Q: Which surface of the target, a tail assembly chaperone, does this 75-residue minibinder cover?

Target sequence: MADKITPTLTLAGLNKLDGAAEATPFMFGLANKVIKFPDPLGLSPEEGEALLVDLTGGKKATEIIRRWLSAEDAEIVVKRLTLRQLVLLIKAASQHYEASLGNAGEGHASTTA

Starting binder: SFSDYFSRDQLRRVRDLFVRIRDLADAGASDRRIARYWVQVAEIINPSPGAPEIYMFVAENGIDAGIRELERELN

Predicted structure:
Amino acid sequence: MADKITPTLTLAGLNKLDGAAEATPFMFGLANKVIKFPDPLGLSPEEGEALLVDLTGGKKATEIIRRWLSAEDAEIVVKRLTLRQLVLLIKAASQHYEASLGNAGEGHASTTA
Amino acid sequence: SFSDYFSRDQLRRVRDLFVRIRDLADAGASDRRIARYWVQVAEIINPSPGAPEIYMFVAENGIDAGIRELERELN
């Protein structure tokens, strides 16, 4: 029997943690379609980080939607919604995923008081 | 399968709402008018853990396929 050091965490273990933390997808009905906003944390690290920076960095709403959605879905959303509606939609989708991240927003709000 | 999460009555109501949404969209009805029916879909399915299954099916396959799948399950 070989004396071995086992990994502190395996990919199988990581996948279990990931599944437990996974957000439900944000879904938006528009016309005769359902448009899925993917979870930013479900994207590749490069794509996910770019999206999260865009969401906090004052990017144009149209640029955010084109990064977040498929080209087909982004075109539909940009074509059919007003700018106000688009901003509100991005905000709702962003808040959905922030809530599922388990952010301690109440703790942050306490410290700013 | 949708029947794992929803009653036959719920599936029938969703099928009918999808038909109305499709027909209104094809007729060029305003997005605001169509949105009223998406609200009714949400009222039926969002309380169930099965809601993502229906939404994902329509997102991936389109509303016509959603109608056909619901009809298949209802017979």
């Amino acid at each position: 029997m070989a004396d071995k050091i086992t990994p502190t965490l395996t990919l199988a273990g990581l996948n279990k943690l990931d599944g437990a933390a996974e957000a439900t997808p944000f879904m938006f009905g528009l016309a005769n379609k359902v448009i899925k906003f993917p979870d930013p944390l479900g994207l590749s690290p490069e794509e996910g980080e770019a999206l999260l920076v865009d969401l906090t960095g004052g990017k144009k709403a149209t640029e955010i939607i084109r990064r977040w959605l498929s080209a087909e879905d982004a075109e539909i959303v940009v074509k059919r919604l007003t700018l106000r509606q688009l901003v509100l939609l991005i905000k709702a989708a962003s808040q959905h995923y922030e809530a599922s991240l388990g952010n301690a927003g109440e703790g942050h709000a306490s410290t700013t008081a | 399968s949708f029947s794992d999460y929803f009653s036959r009555d719920q599936l029938r109501r969703v099928r009918d709402l999808f038909v109305r949404i499709r027909d209104l969209a094809d007729a060029g009805a305003s997005d605001r008018r169509i949105a009223r029916y998406w609200v009714q879909v949400a009222e039926i399915i969002n309380p169930s853990p099965g809601a993502p299954e229906i939404y994902m099916f329509v997102a991936e396959n389109g509303i016509d396929a959603g109608i056909r799948e619901l009809e298949r399950e209802l017979n």

A: Its helices cover the target's strands and loops from P25 to K36 and reach target R80. All structures and outcomes here are computed, not measured.

Q: What do the binder mutations D31Q, A59R and I63T do?

A: D31 touches target L30 and forms a salt bridge with target R80; A59 meets target V34, and I63 target N32. Computed binding goes down sharply, leaving no reliable pose. Glutamine lacks the charge for that bridge, which may contribute.

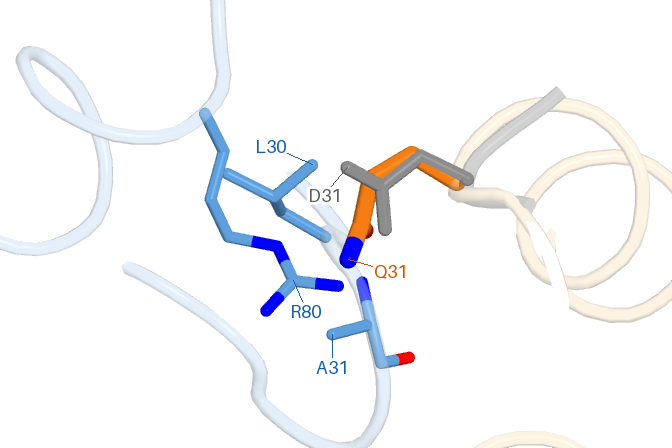
D31Q overlaid on the earlier pose, with the old side chain gray, the new orange, and target L30, A31 and R80 blue. Dashes in these pictures mark polar contacts in a single prediction; the text counts only contacts that most of the models share.

Q: What about M56E with A59F?

A: M56 lies against target P25, M27 and K36, and A59 against target V34. The pair is predicted to be very damaging. The binder's placement is uncertain, so contacts cannot explain why.

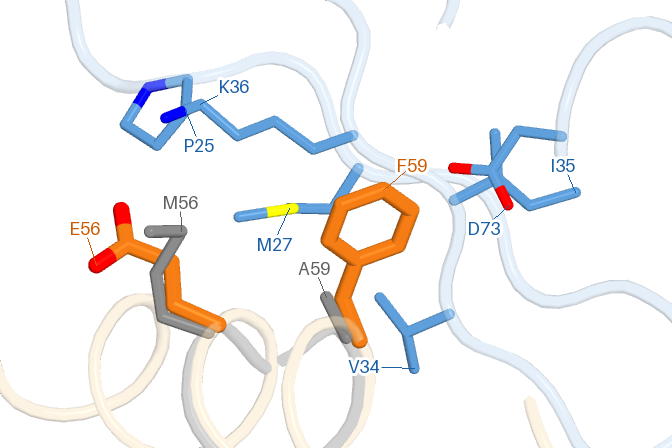
M56E and A59F on the earlier pose, near target P25, M27, V34 and K36.

Q: And I34A, Y55L and M56L?

A: I34 touches target A31, Y55 target M27 and V34, and M56 target P25, M27 and K36. This candidate gives a predicted loss. No dependable pose emerges, though smaller side chains at 34 and 55 could bury less surface.

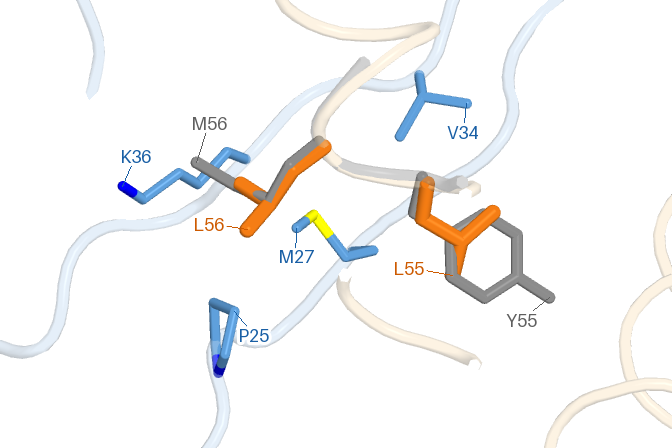
M56L and Y55L beside target P25, M27, V34 and K36.

Q: How do R22L and V58S fare?

A: R22 grazes target N32, and V58 rests on target V34. They are predicted to be tolerated, with essentially no change, so the start remains the working design. L22 settles against target N32 and S58 still reaches target V34, suggesting some latitude at both positions.

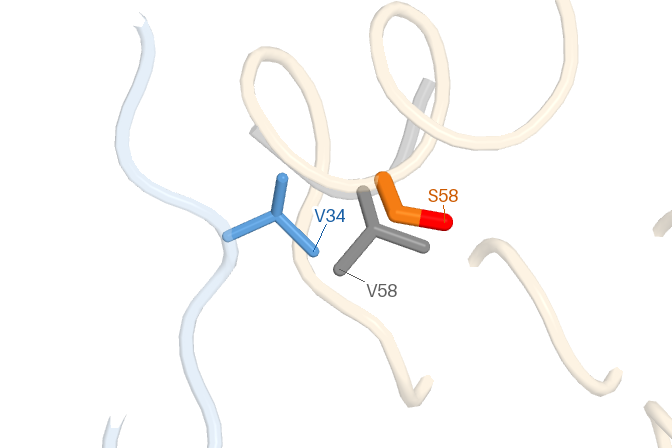
V58S beside target V34.

Q: What happens with W38E and M56L?

A: W38 spans target G29, K33 and V34 and hydrogen-bonds to the backbone of target A31; M56 covers target P25, M27 and K36. The predicted loss is large, with no clear docking. Glutamate probably replaces neither tryptophan's broad ring nor its hydrogen-bond donor.

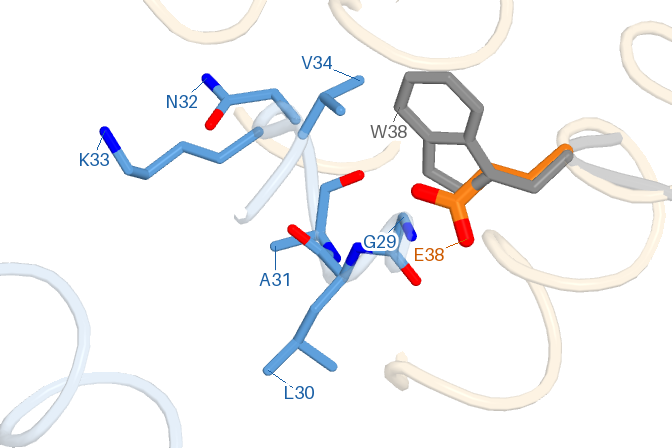
W38E on the earlier pose, with target G29 through V34.

Q: And I21R, I34M and I63L?

A: I21 and I63 both touch target N32, while I34 meets target A31. The candidate is computed to be strongly unfavorable. Its pose is unresolved, but the rigid, branched isoleucines may fit this loop better than their replacements.

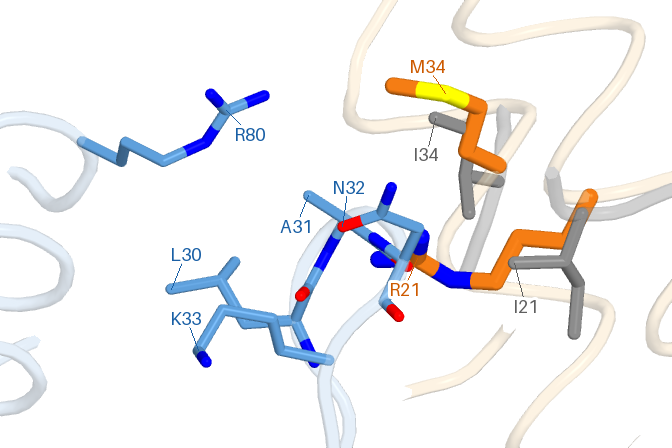
I21R and I34M on the earlier pose, near target A31, N32 and R80.

Q: What about A25S with I63R?

A: Both original residues sit against target N32. Computed binding falls steeply, and no trustworthy pose remains. A long, charged arginine may be hard to accommodate there, though serine could also contribute.

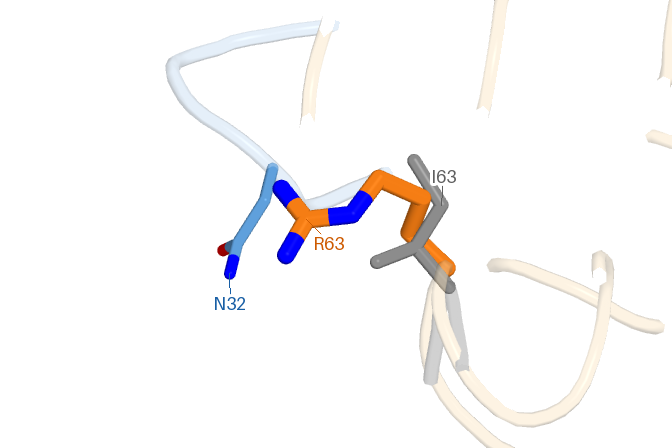
I63R on the earlier pose, beside target N32.

Q: What do D31Q, W38M and V58W do?

A: D31 pairs with target R80, W38 lies across the target's strands, and V58 touches target V34. Together the mutations are predicted to be highly damaging. Placement is uncertain; losing both the salt bridge and W38's hydrogen bond is a plausible cause.

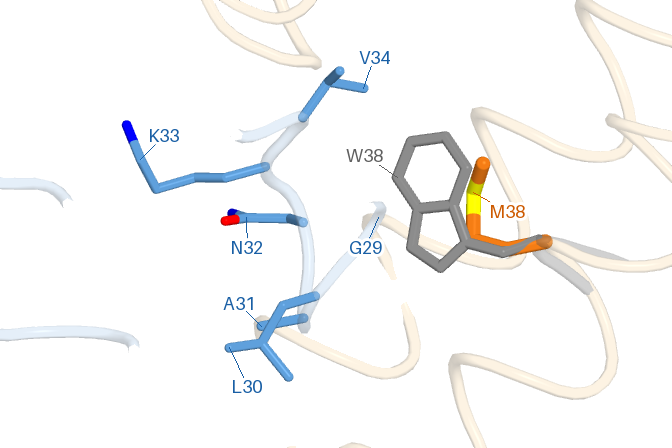
W38M on the earlier pose, with target G29 through V34.

Q: And R22N with M56E?

A: R22 only brushes target N32, while M56 touches target P25, M27 and K36. Computed binding goes up, and this becomes the working design. N22 hydrogen-bonds to target N32, and E56 keeps the contact with target M27. Pairing two asparagines may outweigh the reduced packing, but neither mutation appears alone.

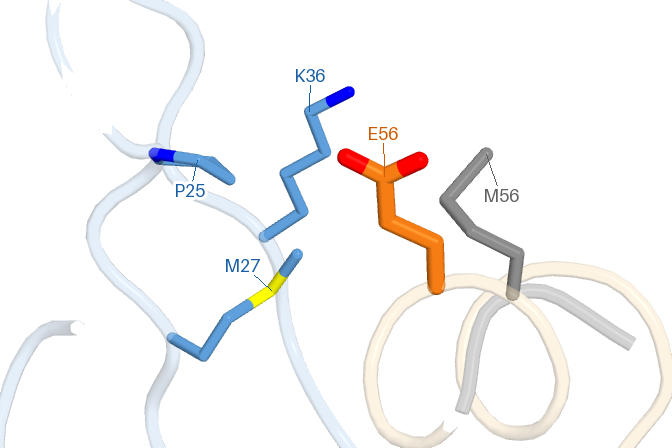
M56E beside target P25, M27 and K36.

Q: How do A35V and I63G fare?

A: A35 has no consistent target contact; I63 leans on target N32. The result is a large predicted loss without a reliable pose. Glycine removes the contacting side chain and may loosen the fourth helix.

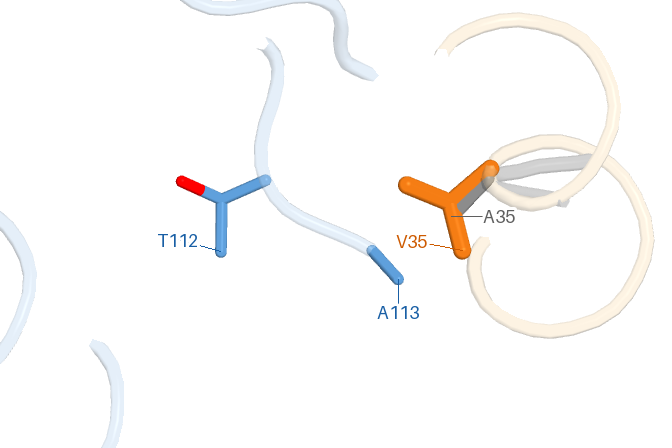
A35V on the earlier pose, with target T112 and A113.

Q: What about E56Q with A59P?

A: E56 touches target M27, and A59 target V34. The pair is computed to be very unfavorable. No clear docking emerges, but proline lacks a backbone hydrogen-bond donor and could distort the third helix.

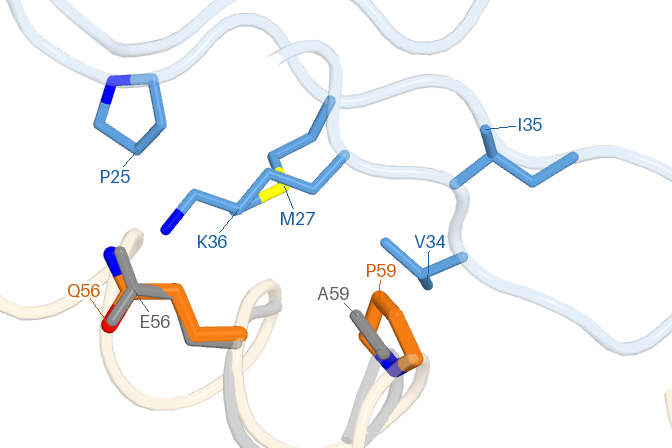
E56Q and A59P on the earlier pose, near target M27, V34 and K36.

Q: And A35D with Y55E?

A: A35 makes no lasting contact, while Y55 covers target M27 and V34. Computed binding drops sharply. D35 just grazes target G29, and E55 keeps target M27 but loses target V34. A carboxylate probably suits this hydrophobic patch less than an aromatic ring.

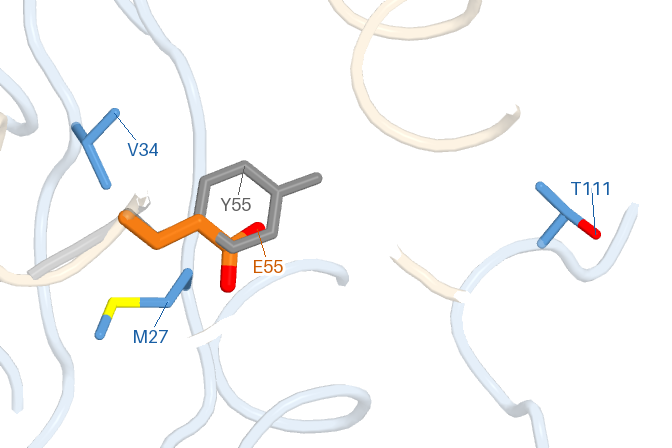
Y55E with target M27, V34 and T111.

Q: What happens with E56Q and A59G?

A: E56 rests on target M27, and A59 on target V34. This candidate is predicted to be severely damaging, and its pose is uncertain. Glycine may weaken both helix and packing, though removing E56's charge could matter too.

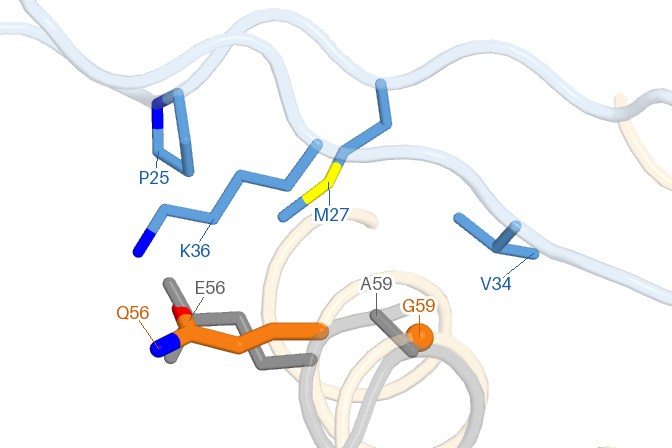
E56Q and A59G with target P25, M27, V34 and K36.

Q: And A25G with A42S?

A: A25 touches target N32; A42 has no regular partner on the target. The predicted loss is large. Neither new residue holds a target contact, so alanine's methyl at 25 may matter, and both mutations could weaken their helices.

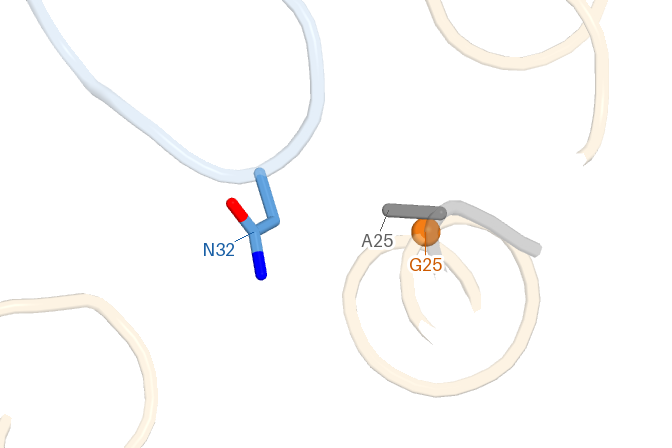
A25G beside target N32.

Q: What about W38N, V58W and I63L?

A: W38 hydrogen-bonds to target A31 and, like V58, touches target V34; I63 meets target N32. Computed binding goes far down, without a dependable pose. Asparagine probably covers too little surface, and a tryptophan at 58 apparently cannot compensate.

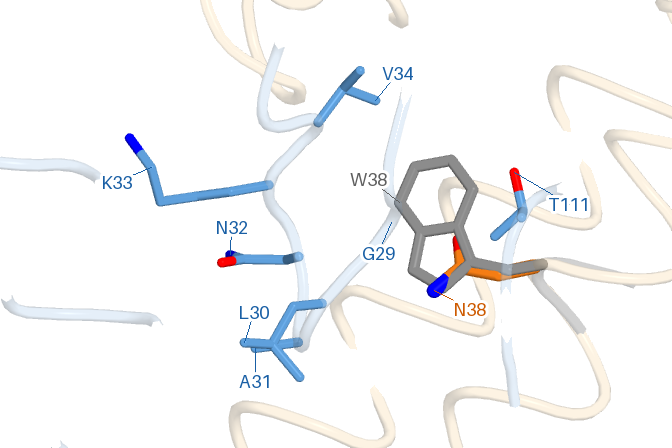
W38N on the earlier pose, with target G29 through V34.

Q: How do R32E and Y55W fare?

A: Binder R32 has no persistent target contact, and Y55 lies on target M27 and V34. The pair is predicted to be advantageous and joins the working design. W55 keeps the same partners, while E32 gains none. A larger ring or the charge reversal might help; the contacts do not settle which.

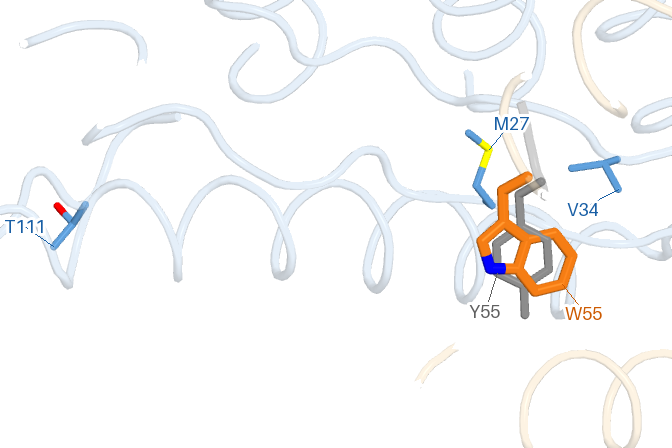
Y55W with target M27, V34 and T111.

Q: And W55Y, F57H and A59F?

A: W55 covers target M27 and V34, F57 has no stable target contact, and A59 touches target V34. There is a predicted gain, and all three carry forward. Y55 keeps both partners, H57 gains none, and F59 extends across target V34, I35 and K36. E56 picks up target K36 and loses touch with target P25, while W38 gives up target N32 and K33. Phenylalanine's wider reach along the strand may help, though it is not isolated.

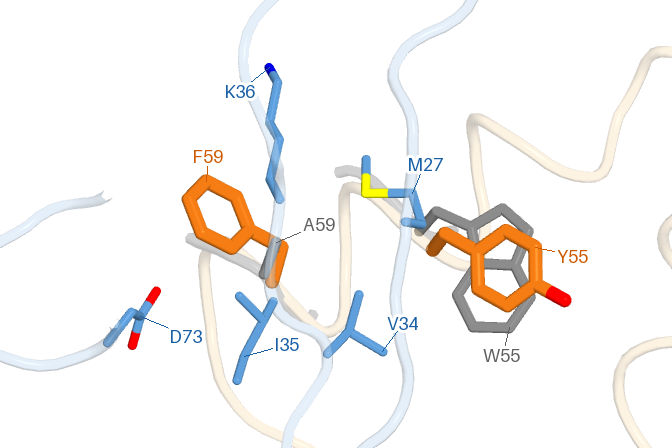
A59F and W55Y with target M27, V34, I35 and K36.

Q: Which design comes out best overall?

A: The one carrying R22N, R32E, M56E, F57H and A59F, a large predicted gain over the start: SFSDYFSRDQLRRVRDLFVRINDLADAGASDERIARYWVQVAEIINPSPGAPEIYEHVFENGIDAGIRELERELN

It includes M56E and A59F, a pair computed to be very unfavorable in the starting binder, so their effect appears to depend on the other mutations.

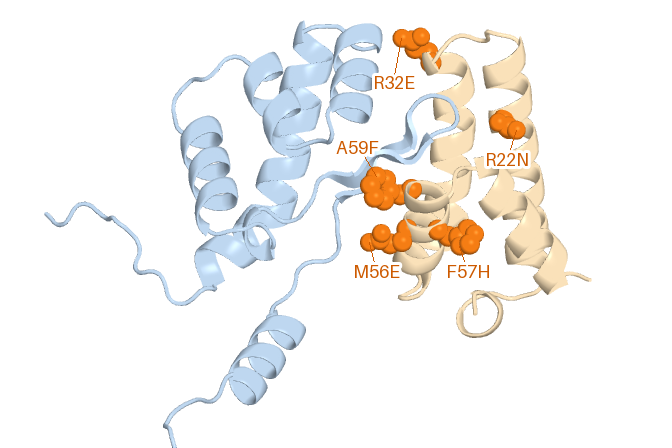
The final complex, with the target pale blue, the binder pale orange and side chains differing from the start as orange spheres.

Q: What does this target want from a binder?

A: The predictions favor aromatic coverage around target V34: W38, which also hydrogen-bonds to the backbone of target A31, tyrosine or tryptophan at 55, and, in the final setting, F59. Position 58 accepts valine or, alongside L22, serine.

Around the target's A31 and N32 loop, they favor nonpolar I21, A25, I34 and I63, with N22 supplying a hydrogen bond. Acidic D31 and E56 form salt bridges with target R80 and K36, respectively.

They disfavor candidates that replace D31, W38 or I63, remove the ring at 55, or put glycine or proline at contacting helix positions. Because every candidate combines mutations, these single-position preferences remain inferences.